The starting design was a nanobody that rested against its target, a nuclear transport factor 2 family protein from Acidobacteriaceae, mainly through CDR1, with smaller contributions from CDR2, CDR3 and the N-terminus.

Target: MVPSNLAANWIASWNSHDLDRVLAFYTDDFEMSSPHIVNIMGEPSGTLYGKPAIRAYWERAMGLFPGLHFTLETVYTGANSVVICYTNQAGRRCGEILFFNDEGKCFRSAGHYE

Starting nanobody: QVQLQESGGGLVQPGGSLTLSCAASGYDFGNLVIGWFRQAPGKENEGVAAISLVTGLTTYADSVKGRFTISRDNAKDTVYLRMNSLKPEDTAIYYCASGMFFSIDPSDYDYWGQGTQVTVSS

In silico complex, binder last:
Amino acid sequence: MVPSNLAANWIASWNSHDLDRVLAFYTDDFEMSSPHIVNIMGEPSGTLYGKPAIRAYWERAMGLFPGLHFTLETVYTGANSVVICYTNQAGRRCGEILFFNDEGKCFRSAGHYE
Amino acid sequence: QVQLQESGGGLVQPGGSLTLSCAASGYDFGNLVIGWFRQAPGKENEGVAAISLVTGLTTYADSVKGRFTISRDNAKDTVYLRMNSLKPEDTAIYYCASGMFFSIDPSDYDYWGQGTQVTVSS
């Protein structure tokens, strides 16, 4: 069961710029996909696996954009997933899907951008 | 919002030099690449140069190679186009633009400045 306050906490964790808080939502071996992985990390599949690789990606992105700030817009709830819709600091609309295991940890996620 | 403002345009004699500046704000992944473009009277918008803010790689249109240099400042908020050995055919409105793909194709760019006029004339 996904907690009703999960999206707000996810947004707050990103806005803290504390990647330990963000990574606490995820399993150690989680999968992350995004077109920005291609452009920022040079990975053609757009997919990374595990906390070490994904932390490196997130650290590089935060270094490129130190003013990162997300504003929660809405949340869509799936069977074992949520879609978090937000705007970033530049006013771009974004969506993040997170899939959860039975322990309530995210094992797969993907970023989507307008 | 990503915002871009060009400056540094003007009138210069053939063989002269100018440096254009592009100040950018509102950064996100829409600013992974900054490019310079130009539109001469009666012509289509064409790519001049681009720089990746991720890798620092640069690319140039063949018509400006060896004469123009794109660079950025250490604070990462301004991109420059140094134009040397200017020719009358370089006369155009110059635009800076940003996007996420390393390219000099204008269709790959999402955010555009208002432009600065460069005129090369005796």
């Amino acid at each position: 069961m996904v907690p009703s306050n999960l999206a707000a906490n996810w947004i707050a964790s990103w806005n803290s710029h504390d990647l330990d808080r963000v990574l606490a939502f995820y399993t150690d071996d989680f999968e992350m996909s995004s077109p920005h992985i291609v452009n920022i990390m040079g990975e053609p599949s757009g997919t990374l696996y595990g906390k070490p690789a994904i932390r490196a990606y997130w650290e590089r992105a935060m270094g490129l954009f130190p003013g990162l700030h997300f504003t929660l817009e809405t949340v869509y709830t799936g069977a074992n997933s949520v879609v978090i819709c937000y705007t970033n600091q530049a006013g771009r609309r974004c969506g993040e899907i997170l899939f959860f295991n039975d322990e309530g940890k995210c094992f797969r996620s993907a970023g989507h951008y307008e | 919002q990503v915002q871009l403002q060009e400056s540094g345009g003007g009138l210069v004699q053939p063989g002269g030099s100018l440096t254009l500046s592009c100040a950018a704000s509102g950064y996100d992944f829409g600013n992974l690449v900054i490019g310079w473009f130009r539109q001469a009277p009666g012509k289509e918008n064409e790519g001049v140069a681009a720089i990746s803010l991720v890798t620092g790689l640069t690319t140039y249109a063949d018509s400006v190679k060896g004469r123009f240099t794109i660079s950025r400042d250490n604070a990462k908020d301004t991109v420059y186009l140094r134009m040397n050995s200017l020719k009358p055919e370089d006369t155009a409105i110059y635009y800076c633009a940003s996007g996420m793909f390393f390219s000099i194709d204008p269709s790959d760019y999402d955010y555009w400045g208002q432009g600065t006029q460069v005129t090369v004339s005796s």

All structures and outcomes here came from a structure prediction model and may not match real binding. Numbering runs sequentially along each chain and follows no antibody scheme.

In CDR1, Phe29 lay against the target's His36, Phe65, Arg92 and Tyr113, Leu32 against its Ile40 and Phe65, and Asp28 formed a salt bridge with its Arg92. The nanobody's Gln1 and Tyr27 hydrogen-bonded to a target loop at Ala90 and Gln89. Val54 in CDR2 met the target's Ile40, while Phe101 and Tyr111 in CDR3 reached its Asn39 and Arg92. This design was the current lead until another surpassed it.

The first round changed Val54 to Pro in CDR2, and predicted binding was essentially unchanged. Proline kept the contact with the target's Ile40 and added Asn39, but the backbone hydrogen bond to Arg60 disappeared. The pose shifted, trading the nanobody's Gln1 and Tyr27 contacts for others that may have compensated. Valine stayed.

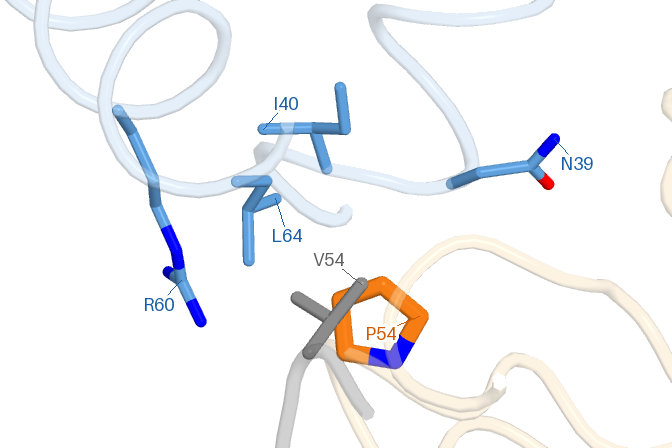
Val54 to Pro near the target's Asn39, Ile40, Arg60 and Leu64, with the old side chain gray, the new one orange and target residues blue. These views use one predicted model apiece and draw its polar contacts as dashes; some don't hold up in repeat predictions, and the text doesn't count them.

Leu32 to Pro, in CDR1, was predicted to diminish binding. Leucine had bridged the target's hydrophobic Ile40 and Phe65, and without it the nanobody could not be placed reliably. Proline's short reach or constrained backbone may have been responsible.

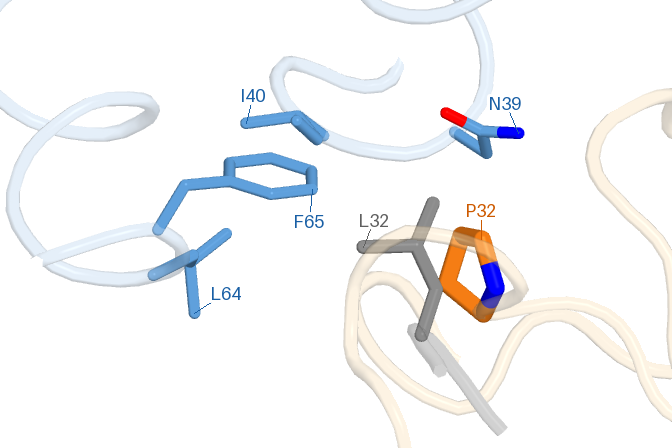
Leu32 to Pro near the target's Asn39, Ile40, Leu64 and Phe65.

Ser52 to Thr, in CDR2, outperformed the current lead in silico and was kept. Serine had made no consistent contact, whereas threonine, one methyl group larger, rested against the target's Asn39. The nanobody shifted, giving up its Gln1 and Tyr27 contacts while bringing Leu32 to the target's Asn39 and Thr55 to its Ile40 and Met41. Closer seating on this helix probably helped.

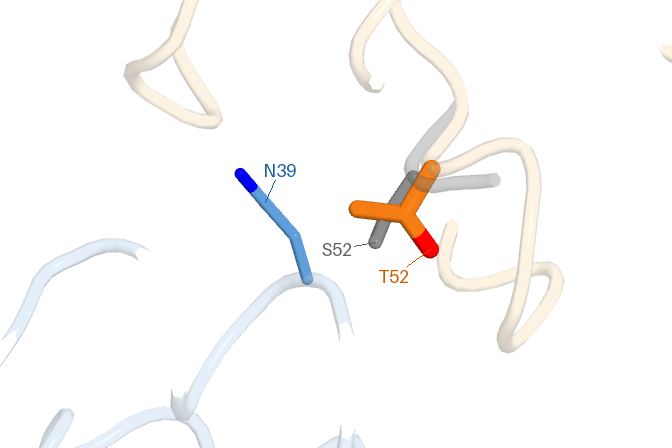
Ser52 to Thr beside the target's Asn39, with the old binder overlaid on the new pose.

With Tyr27 to Leu, in CDR1, the predicted effect was neutral. Both side chains only grazed the target's Phe65, suggesting that this position mattered little in the new pose. Tyrosine remained.

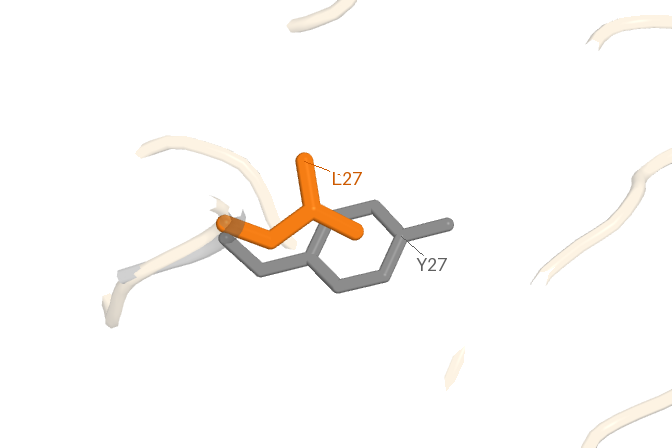
Tyr27 to Leu, with no target residue near enough to draw.

The next round combined Val54 to Asn in CDR2 with Phe101 to Val in CDR3, and the pair was predicted to bind much worse. In the current lead, Val54 touched the target's Leu64 and Phe101 its Pro35. The variant had no dependable pose, so the weakening of either hydrophobic contact could have been to blame.

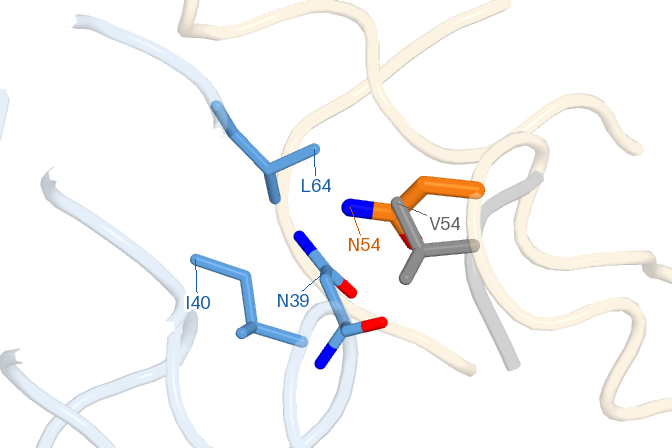
Val54 to Asn near the target's Asn39, Ile40 and Leu64.

Phe102 to Asp, in CDR3, proved inferior by the score. The ring had covered the target's Val38, a nonpolar surface poorly suited to a carboxylate, and aspartate found no lasting partner. The nanobody's Asp28 gained a salt bridge with the target's Arg92, but Thr52, Thr55 and Leu57 in CDR2 each lost a contact.

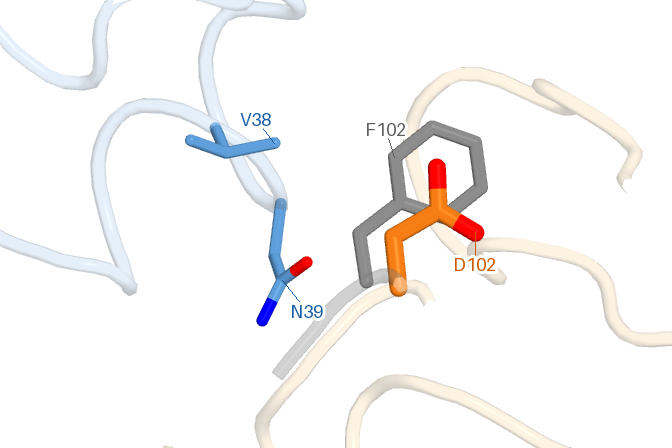
Phe102 to Asp near the target's Val38 and Asn39.

Thr55 to Ala in CDR2 and Met100 to Leu in CDR3 were made together and were predicted to boost binding. Threonine had lain along the target's Ile40, Met41 and Gly42; alanine instead formed a backbone-to-backbone hydrogen bond with Asn39. Leucine kept methionine's contacts with the target's Pro35 and Tyr113 and its backbone bond to Asn39, though not those with His36 and Arg92. The nanobody's Val54 also regained the target's Ile40. Both edits were carried forward, their separate contributions unknown.

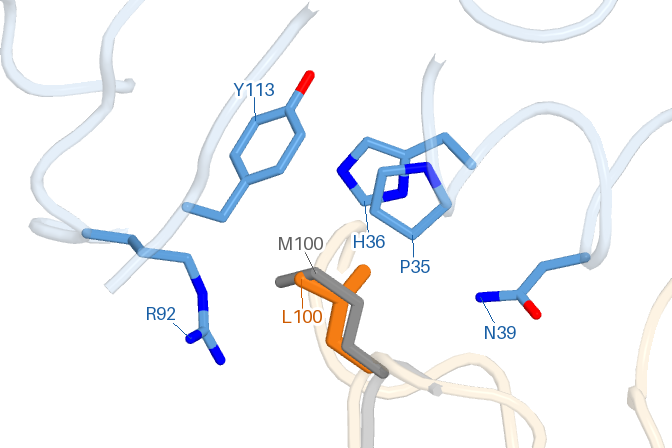
Met100 to Leu among the target's Pro35, His36, Asn39, Arg92 and Tyr113.

For Phe29 to Tyr, in CDR1, the predicted effect was positive, and the variant became the current lead. The ring stayed on the target's Phe65 but exchanged His36, Ile40 and Ala61 for Asn88 and Gln89. Those polar neighbors may have suited the added hydroxyl, although it showed no hydrogen bond in this model.

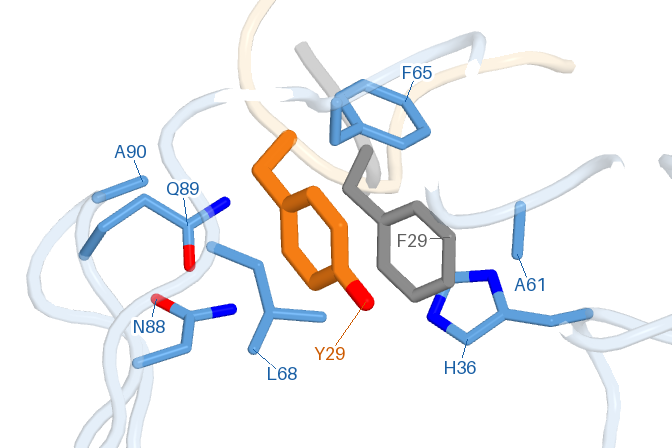
Phe29 to Tyr with the target's His36, Ala61, Phe65, Asn88 and Gln89 among its neighbors.

Leu100 to Lys, in CDR3, underperformed badly in silico. Lysine retained the links to the target's Asn39 and Tyr113 and hydrogen-bonded to the Glu114 backbone, but left Pro35 and His36 and brought a positive charge close to Arg92. Repulsion and lost packing likely outweighed the new bond.

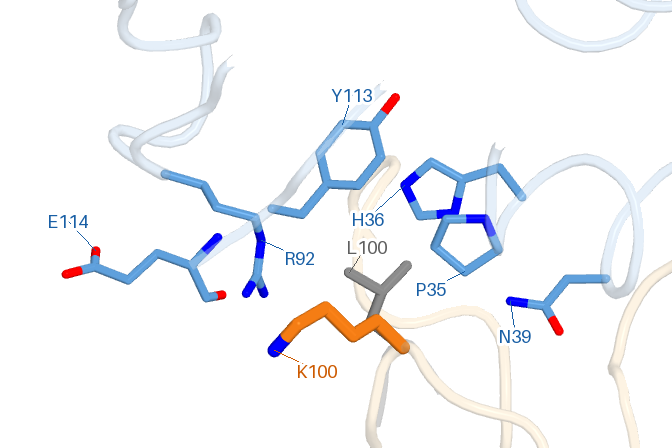
Leu100 to Lys among the target's Pro35, His36, Asn39, Arg92, Tyr113 and Glu114.

Leu57 to Thr, in CDR2, was predicted to diminish binding sharply. Leucine had lain over the target's Gly42, which the shorter threonine scarcely reached. Glycine leaves the backbone exposed, and covering it may require a longer nonpolar side chain.

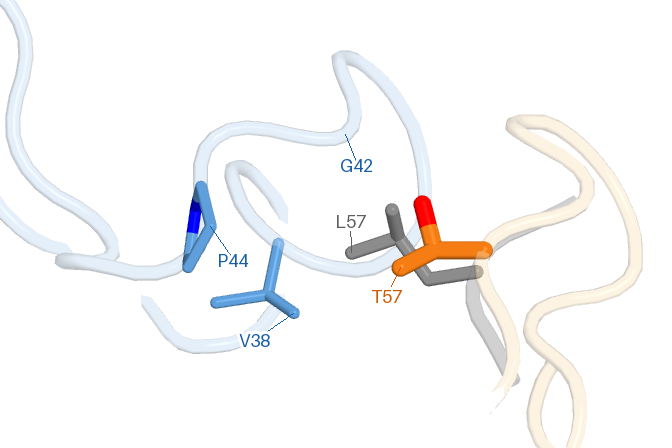
Leu57 to Thr near the target's Val38, Gly42 and Pro44.

Val54 to Gln, in CDR2, was predicted to bind worse. Glutamine still touched the target's Ile40 and Leu64, but the nanobody's Tyr29 and Leu32 both came away from the target's Phe65. A longer, polar residue seemed to fit this hydrophobic patch less well than valine or proline.

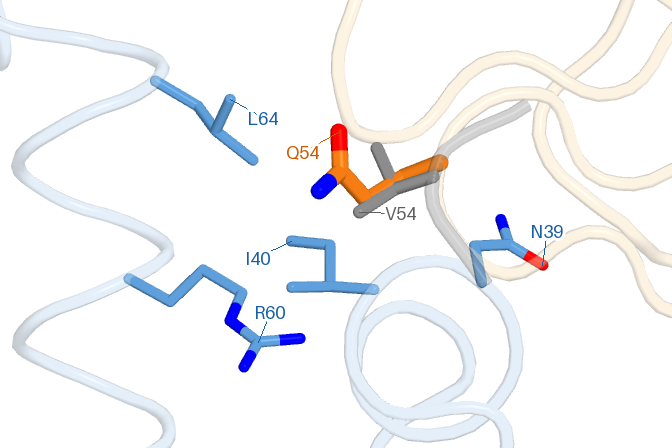
Val54 to Gln near the target's Asn39, Ile40, Arg60 and Leu64.

Ala55 to Lys, in CDR2, had a strongly negative predicted effect. Lysine reached the target's Met41 and Gly42, but lost the backbone bond to Asn39 and placed its charge near the similarly charged Arg60. The neighboring Val54 also parted from the target's Leu64.

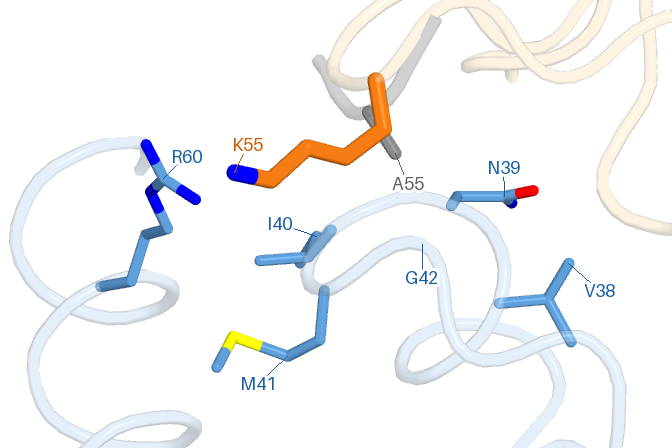
Ala55 to Lys beside the target's Val38 to Gly42 stretch and Arg60.

Ala55 to Gln was far inferior by the score as well. Glutamine lay along the target's Ile40, Met41 and Gly42 and hydrogen-bonded to the Ile40 backbone, yet the Asn39 bond and Val54's contact with the target's Leu64 again vanished. Since glutamine is uncharged, bulk was the likelier shared problem.

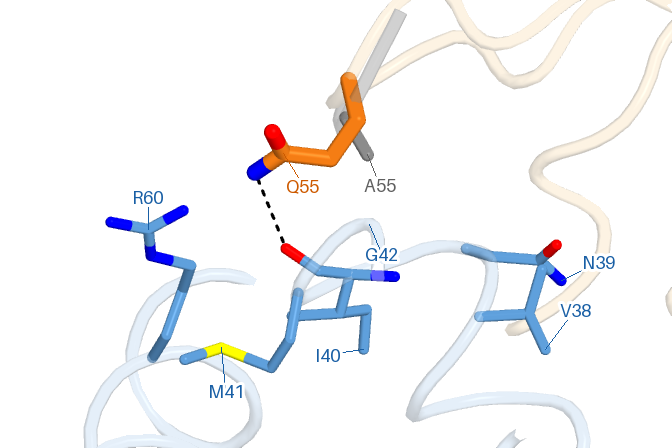
Ala55 to Gln beside the target's Val38 to Gly42 stretch and Arg60.

Leu57 to Asn, in CDR2, underperformed in silico. Asparagine merely brushed the target's Val38 and Gly42. Like threonine, it apparently could not replace leucine's nonpolar cover of the glycine.

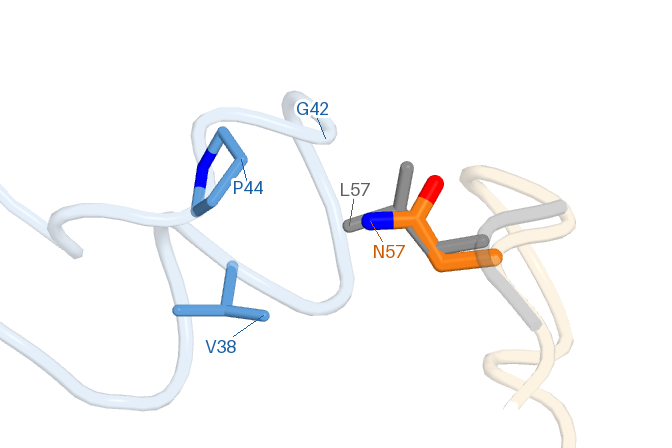
Leu57 to Asn near the target's Val38, Gly42 and Pro44.

With Thr52 to Asn, in CDR2, the nanobody was predicted to bind far worse. Both residues touched the target's Asn39, so the local contacts did not explain the drop. In CDR1, Gly30 gained a backbone hydrogen bond to the target's Arg92, while Asn31 lost its bond to that arginine and Tyr29 left the target's Asn88.

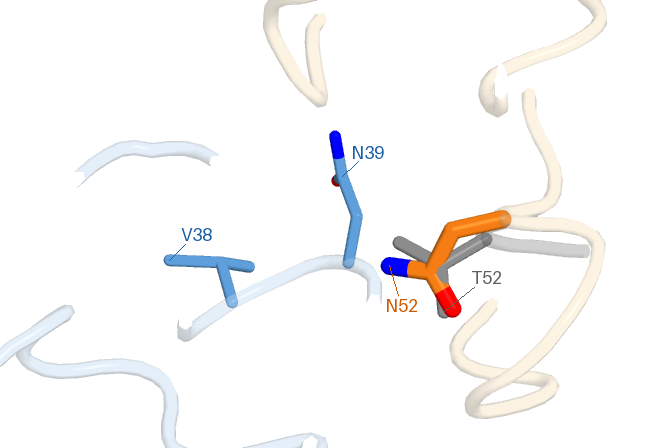
Thr52 to Asn near the target's Val38 and Asn39.

The predicted effect of Phe101 to Lys, in CDR3, was negative. Phenylalanine had rested on the target's Pro35, a favorable partner for an aromatic ring, whereas lysine held no stable contact. The loss seemed to spread through the loop, as Leu100 left the target's His36 and Asp110 lost its salt bridge with the target's Arg92.

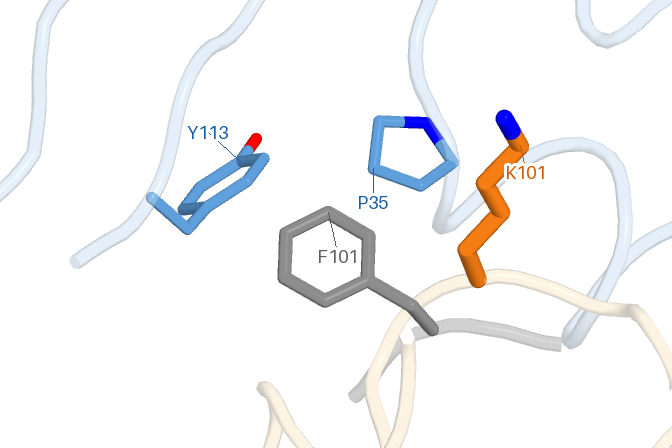
Phe101 to Lys near the target's Pro35 and Tyr113.

Another round paired Leu32 to Thr in CDR1 with Asp110 to Ile in CDR3, and was predicted to diminish binding greatly. Threonine gave up the target's Ile40 and Phe65 for a glancing touch on Asn39, and isoleucine offered nothing in place of the Arg92 salt bridge. Either loss could have contributed.

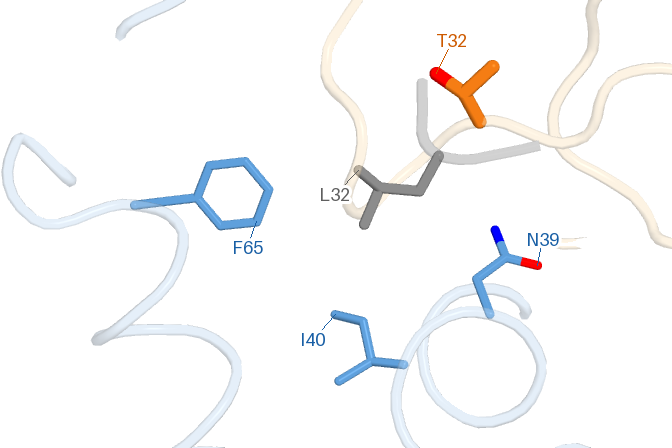
Leu32 to Thr near the target's Asn39, Ile40 and Phe65.

Asp110 to Val, made alone, was inferior by the score. Valine could not pair with the target's Arg92, and the nanobody's Asn31 also lost its hydrogen bond there. This suggested that the charge mattered, and that the Leu32 edit might have deepened the previous round's larger drop.

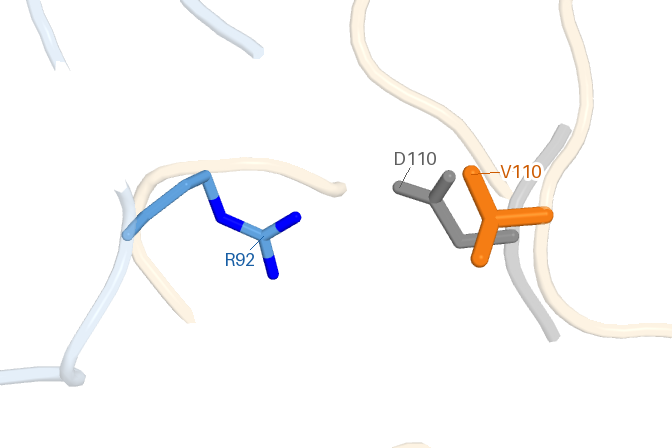
Asp110 to Val beside the target's Arg92.

Gly30 to Asp, in CDR1, was predicted to boost binding and was kept. Glycine had only skimmed the target's His36, Asn39 and Phe65. Aspartate hydrogen-bonded to His36 and Asn88 and engaged Arg92 through both a salt bridge and a backbone bond, probably more than replacing the bond that the nanobody's Asn31 lost. Tyr29, meanwhile, left the target's Asn88, settled against its Ile40 and Ala61, and hydrogen-bonded to its Tyr57.

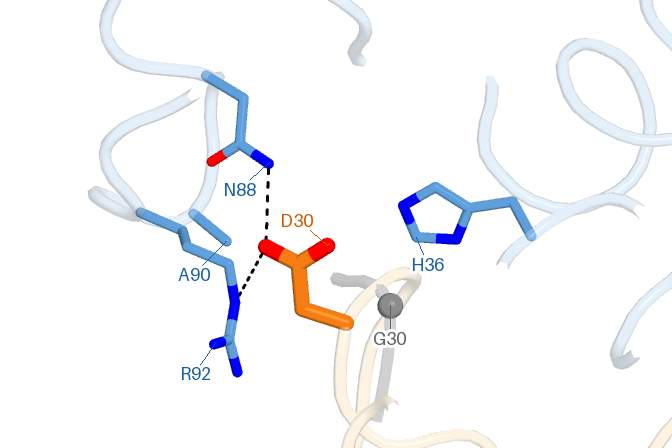
Gly30 to Asp among the target's His36, Asn88, Ala90 and Arg92.

That variant was the best of the run. It carried Phe29 to Tyr, Gly30 to Asp, Ser52 to Thr, Thr55 to Ala and Met100 to Leu, had a confidently modelled interface, and was predicted to bind far better than the starting design.

Final nanobody: QVQLQESGGGLVQPGGSLTLSCAASGYDYDNLVIGWFRQAPGKENEGVAAITLVAGLTTYADSVKGRFTISRDNAKDTVYLRMNSLKPEDTAIYYCASGLFFSIDPSDYDYWGQGTQVTVSS

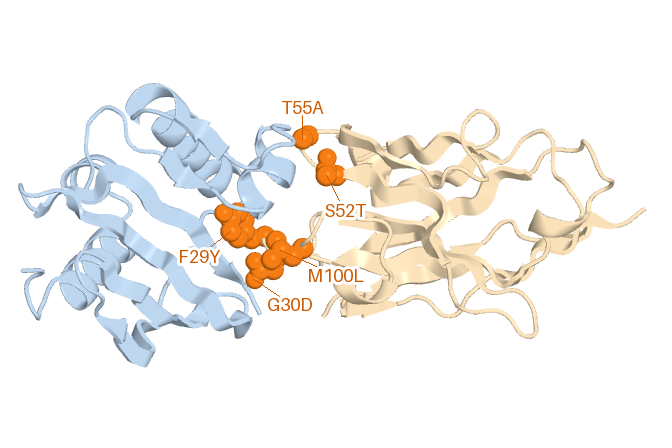
The final complex, with the target pale blue, the nanobody pale orange and side chains that differ from the start shown as orange spheres.

The predictions favored a binder that wrapped hydrophobic side chains around the target's helix from Pro35 to Met41 and its surroundings. In the nanobody, Tyr29, Leu32 and Val54 covered the target's Ile40, Leu64 and Phe65; Leu57 covered its Gly42; and Leu100, Phe101 and Phe102 covered its Pro35, Val38 and Tyr113. The target's Asn39 was best met by a compact threonine at position 52 and by backbone hydrogen bonds from positions 55 and 100, with a small side chain at 55. Its Arg92 called for acidic partners, supplied by Asp30 and Asp110.

The predictions argued against polar or charged replacements at the hydrophobic positions, proline at 32, asparagine at 52, long side chains at 55, loss of the acid at 110, and positive charge near the target's Arg92.